# Replacements in an antibody Fv against a prophage antirepressor-like protein

The target is a prophage antirepressor-like protein from Rhizobium.

Target sequence: MNFPRINTMTTEMHTGDVQRLRFVVLNGSAAYFLAKDVGSLIGLRADDDGDYRSVLEQFGISFFDAVVSDQSGPIGSHALITEQDYKRLIAEAIKRLAVA

Starting design: VH: QVQLVQSGAEVKKPGASVKVSCKASGYTFTDYAIHWVRQAPGQGLEWMGTIVPELNLKNYAQKFQGRVSMTRDTSTSTVYMELSSLRYEDTAVYYCARASRNLTFSLADLLNSPLDYWGQGTLVTVSS VL: QSVLTQPASVSGSPGQSITISCTGTSSDVGDDGYVSWYQQHPGKAPKLMIYEVSKRPSGVSSRFSGSKSGNTASLTISGLQAEDEADYYCFSFLNYTQAVFGGGTKLTVL

Every structure and binding effect described here is computed; none has been measured.

## Candidate 1: heavy-chain L57Y

Owing to heavy-chain L57Y (each chain is numbered sequentially), the complex is predicted to weaken. In the parent, meaning the best design so far, this CDR-H2 leucine rests against target M9, T11 and L21. The candidate has no reliable modelled pose, so we can only infer that tyrosine's rigid ring fits there less well.

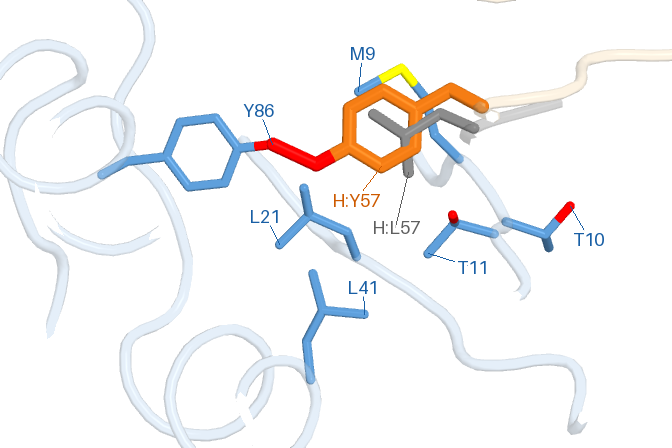
Heavy-chain L57Y, with the old side chain gray, the new one orange, and target M9, T10, T11, L21, L41 and Y86 blue. Throughout, dashed lines are the polar contacts of just the one model drawn; the text follows the consensus of the predictions, so the two can differ.

## Candidate 2: light-chain Y96R

With light-chain Y96R, the binder is expected to underperform the parent. The CDR-L3 tyrosine lies against target N7, F23 and V25 and hydrogen-bonds to the backbone of target G28. Arginine cannot be placed confidently, but a flexible, charged side chain is plausibly a poor substitute on this largely nonpolar patch.

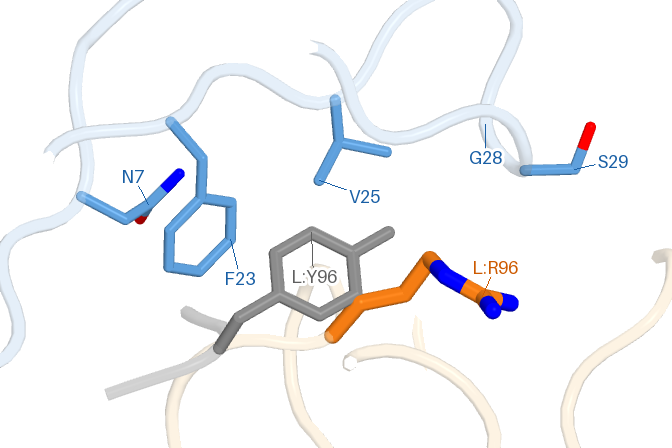
Light-chain Y96R with target N7, F23, V25, G28 and S29.

## Candidate 3: heavy-chain L57M and S106K

Here heavy-chain L57M and S106K lower predicted binding. The first alters the contact with target M9, T11 and L21; the second replaces a CDR-H3 serine that only grazes target E83 and K87. The new pose is uncertain, and we cannot tell which replacement is responsible.

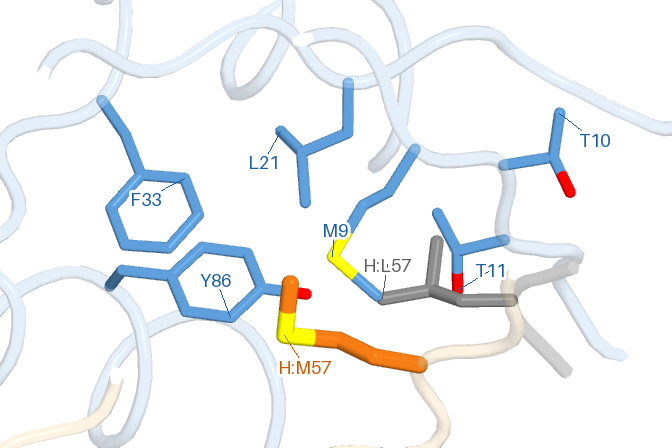
Heavy-chain L57M with target M9, T10, T11, L21, F33 and Y86.

## Candidate 4: heavy-chain L57Y and L107F

Introducing heavy-chain L57Y and L107F decreases computed affinity. In the parent, heavy-chain L107 in CDR-H3 touches target F33, and its backbone hydrogen-bonds to target E83. No dependable pose emerges for the candidate. Since L57Y is unfavorable alone, this result says little about the phenylalanine.

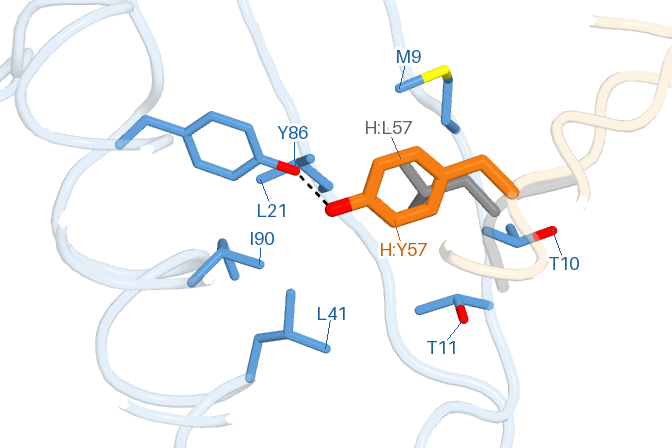
Heavy-chain L57Y with target M9, T10, T11, L21, L41, Y86 and I90.

## Candidate 5: heavy-chain E54G and A108R

Heavy-chain E54G and A108R weaken the modelled complex, so the starting design remains the parent. Both positions are peripheral: the CDR-H2 glutamate brushes target I94, and the CDR-H3 alanine brushes target S29 and E83. Glycine might loosen its loop, or arginine might crowd its neighbors, but there is no trustworthy pose to check.

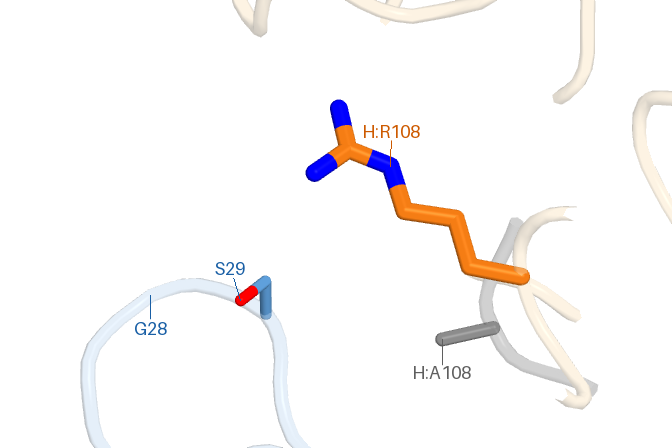
Heavy-chain A108R with target G28 and S29.

## Candidate 6: heavy-chain N56E and L107F

Assessed with heavy-chain N56E and L107F, the binder is predicted to outperform the parent by a wide margin. Heavy-chain position 56, in CDR-H2, keeps its backbone hydrogen bond to target T11. Heavy-chain F107 retains leucine's contacts with target F33 and E83 and also reaches target M9 and F23.

The larger ring probably fills this hydrophobic patch more completely, although the pairing prevents us from crediting it alone. Both replacements pass into the new parent.

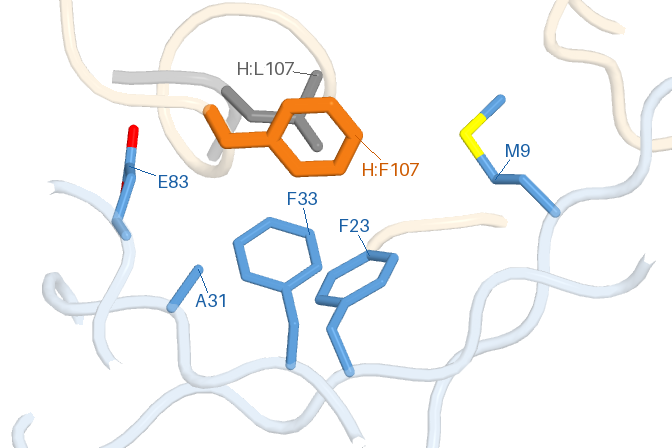
Heavy-chain L107F with target M9, F23, A31, F33 and E83.

## Candidate 7: heavy-chain F107L and light-chain Y96F

Here heavy-chain F107L and light-chain Y96F lower computed binding. Returning to leucine gives up the ring's contacts with target M9 and F23. Light-chain F96 still lies against target N7, F23 and V25, but lacks the backbone hydrogen bond that the parent's tyrosine makes to target N7. Either loss could matter, and neither replacement is kept.

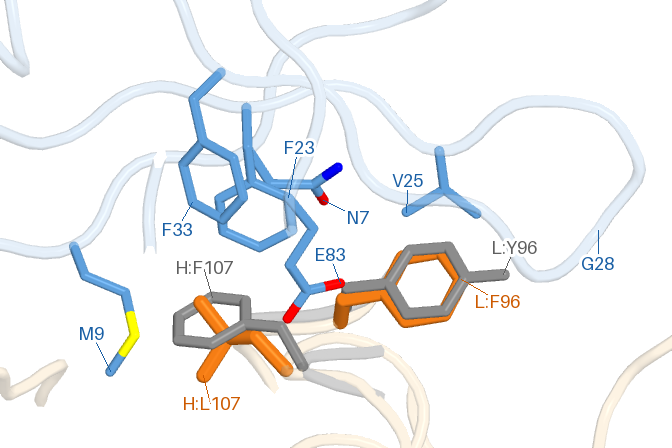
Heavy-chain F107L and light-chain Y96F with target N7, M9, F23, V25, G28, F33 and E83.

## Candidate 8: heavy-chain F107E and light-chain T97M

Introducing heavy-chain F107E and light-chain T97M sharply decreases predicted affinity. In the parent, the phenylalanine meets target M9, F23 and F33, and the CDR-L3 threonine also touches target F23. The new pose is unresolved. A carboxylate among nonpolar side chains and near target E83 would probably be costly, though methionine may contribute.

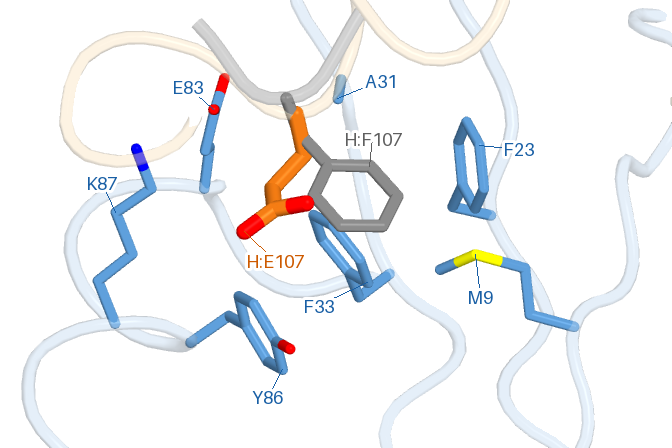
Heavy-chain F107E with target M9, F23, A31, F33, E83, Y86 and K87.

## Candidate 9: heavy-chain L57R and light-chain Y96R

Owing to heavy-chain L57R and light-chain Y96R, the complex is expected to weaken greatly. Charged side chains replace both the leucine against target M9, T11 and L21 and the tyrosine against target N7, F23 and V25. No convincing pose results, but disruption of both nonpolar contacts is a reasonable inference.

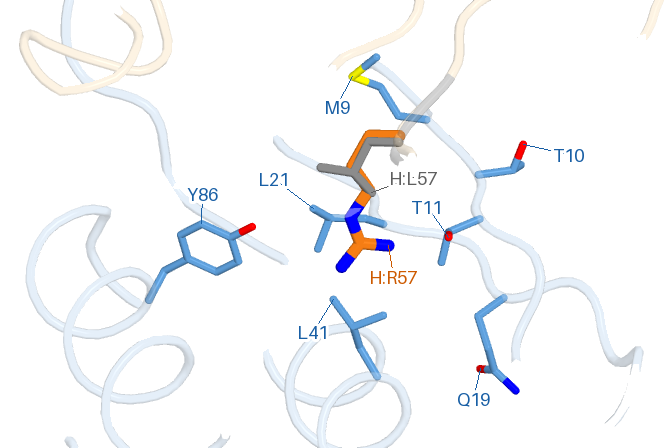
Heavy-chain L57R, laid onto the parent's pose, with target M9, T10, T11, Q19, L21, L41 and Y86.

## Candidate 10: heavy-chain E56N and S106K

With heavy-chain E56N and S106K, the binder is predicted to perform much like the parent, which stays in place. Asparagine preserves the backbone hydrogen bond to target T11, and lysine hydrogen-bonds to target S29, which serine only skimmed. Meanwhile, heavy-chain L57 loses contact with target T11, and heavy-chain L103 loses its backbone bond to target K87. These gains and losses may cancel.

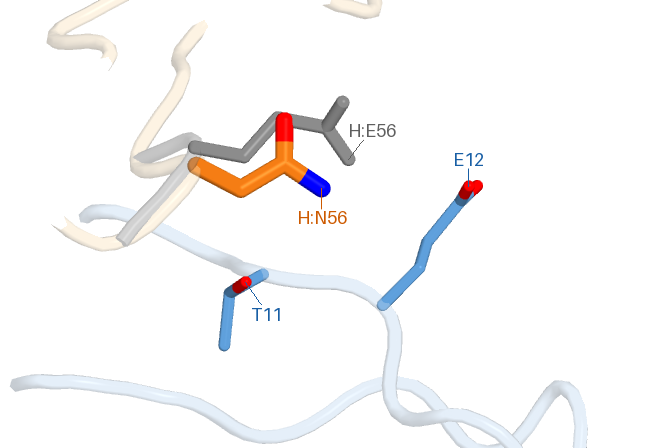
Heavy-chain E56N with target T11 and E12.

## Candidate 11: light-chain T97V

Here light-chain T97V raises predicted binding. Valine resembles threonine in size, with a methyl in place of the hydroxyl. Threonine rests on target F23 alone, whereas valine also meets target N7 and M9, suggesting that a compact nonpolar group settles better here.

Elsewhere, heavy-chain N59 gains a hydrogen bond to the backbone of target T8 and a contact with target M9, while heavy-chain F107 loses its own contact with that methionine. This candidate becomes the parent.

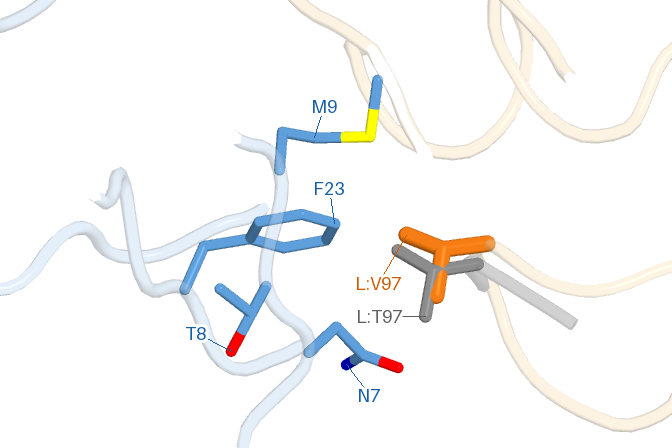
Light-chain T97V with target N7, T8, M9 and F23.

## Candidate 12: heavy-chain F107S and light-chain Y96L

Introducing heavy-chain F107S and light-chain Y96L greatly decreases modelled affinity. The first removes the ring against target F23 and F33, and the second removes the ring against target N7, F23 and V25. The smaller side chains probably leave these surfaces poorly covered, although their placement is uncertain and their effects cannot be separated.

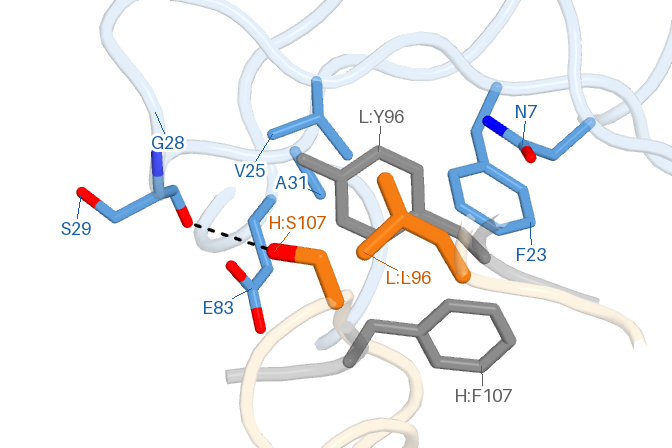
Heavy-chain F107S and light-chain Y96L with target N7, F23, V25, G28, S29, A31 and E83.

## Candidate 13: heavy-chain E56N and light-chain N95D

Owing to heavy-chain E56N and light-chain N95D, the computed complex weakens. The backbone bond to target T11 persists, and light-chain position 95, in CDR-L3, still only grazes target N7. Heavy-chain K58 gains a salt bridge with target E12, and target M9 trades its contact with heavy-chain N59 for one with heavy-chain F107. These contacts do not explain the decline, and the parent stands.

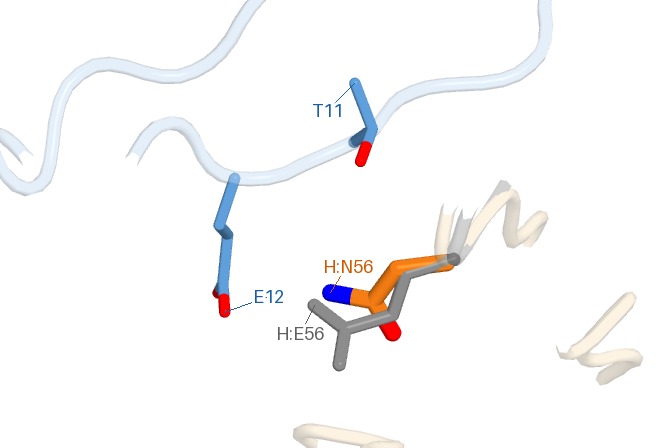
Heavy-chain E56N beside target T11 and E12.

## Candidate 14: heavy-chain E54L and T104E

Assessed with heavy-chain E54L and T104E, the binder is expected to outperform the parent. At heavy-chain position 54, both glutamate and leucine lean on target I94, but leucine offers that hydrophobic side chain an uncharged partner. Heavy-chain position 104, in CDR-H3, has no persistent target contact before or after.

Better chemical matching is a plausible explanation, though an indirect effect of T104E cannot be excluded. Both replacements are carried forward.

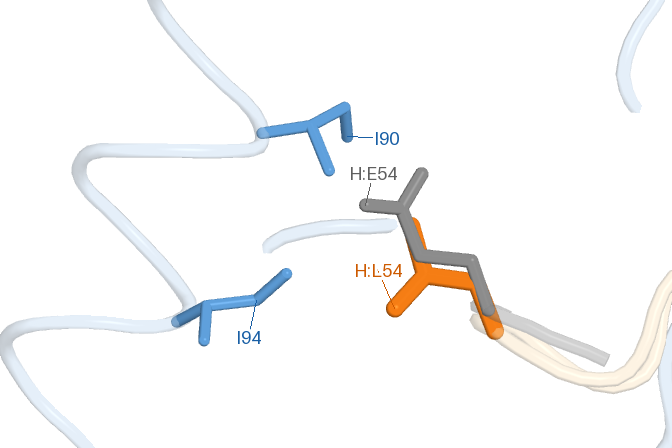
Heavy-chain E54L with target I90 and I94.

## Candidate 15: heavy-chain L111R

Here heavy-chain L111R keeps predicted binding about steady. The CDR-H3 leucine touches target M9 and F23, while arginine finds no lasting partner on the target. Heavy-chain N59 also loses contact with target M9.

New interactions may compensate: heavy-chain V52 meets target M9, the backbone of heavy-chain E104 hydrogen-bonds to target K87, and heavy-chain S106 hydrogen-bonds to target E83. The parent keeps its leucine.

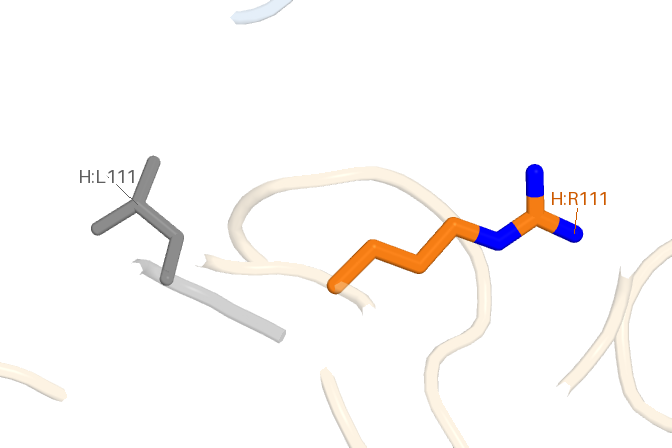
Heavy-chain L111R, with the parent laid onto the new pose and no target residue near enough to draw.

## Candidate 16: heavy-chain L103E and S106T

Introducing heavy-chain L103E and S106T into CDR-H3 sharply decreases computed affinity. The leucine's backbone hydrogen-bonds to target K87, whereas glutamate holds no stable target contact. Threonine, like serine, only brushes target S29, E83 and K87. Candidate 10 loses the same bond without a net penalty, so that loss alone may not explain so large a drop. Neither replacement is kept.

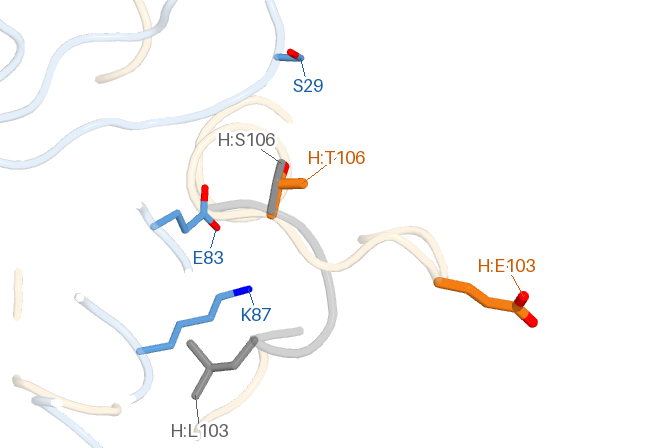
Heavy-chain L103E and S106T with target S29, E83 and K87.

## The resulting design

Candidate 14 is the best overall, with a confidently modelled interface and far better predicted binding than the start. It carries heavy-chain E54L, N56E, T104E and L107F, plus light-chain T97V.

Final sequence: VH: QVQLVQSGAEVKKPGASVKVSCKASGYTFTDYAIHWVRQAPGQGLEWMGTIVPLLELKNYAQKFQGRVSMTRDTSTSTVYMELSSLRYEDTAVYYCARASRNLEFSFADLLNSPLDYWGQGTLVTVSS VL: QSVLTQPASVSGSPGQSITISCTGTSSDVGDDGYVSWYQQHPGKAPKLMIYEVSKRPSGVSSRFSGSKSGNTASLTISGLQAEDEADYYCFSFLNYVQAVFGGGTKLTVL

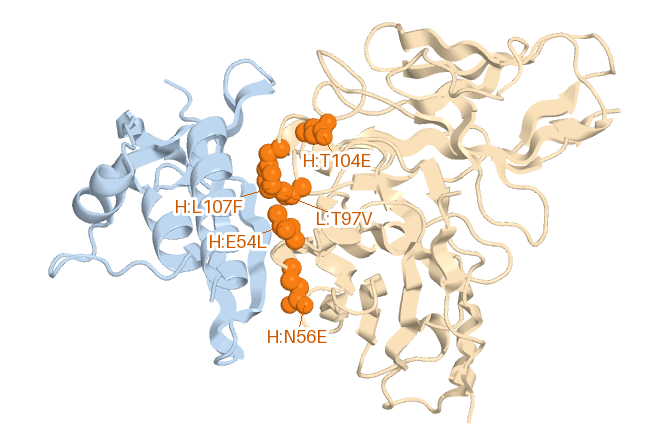
The whole final complex, with the target pale blue, the binder pale orange and side chains that differ from the start as orange spheres.

## What this target wants from a binder

The predictions favor nonpolar coverage of the target's strands around M9, L21, F23, V25 and F33. That means phenylalanine at heavy-chain 107, tyrosine at light-chain 96, leucine at heavy-chain 57 and compact valine at light-chain 97. Among the retained replacements, only the valine's benefit is isolated.

Against the target's helices, the favored design sets heavy-chain L54 and L55 on target I94 and I90. It also keeps backbone hydrogen bonds from CDR-H2 to target T10 and T11, and from CDR-H3 to target E83 and K87, so loop shape is probably worth preserving. Heavy-chain 111 is more forgiving, accepting arginine with little predicted change.

The predictions argue against tyrosine at heavy-chain 57 and arginine at light-chain 96. On the less direct evidence of paired replacements, they also discourage charge at heavy-chain 57, 103 or 107, and trading the aromatic rings at heavy-chain 107 and light-chain 96 for smaller side chains.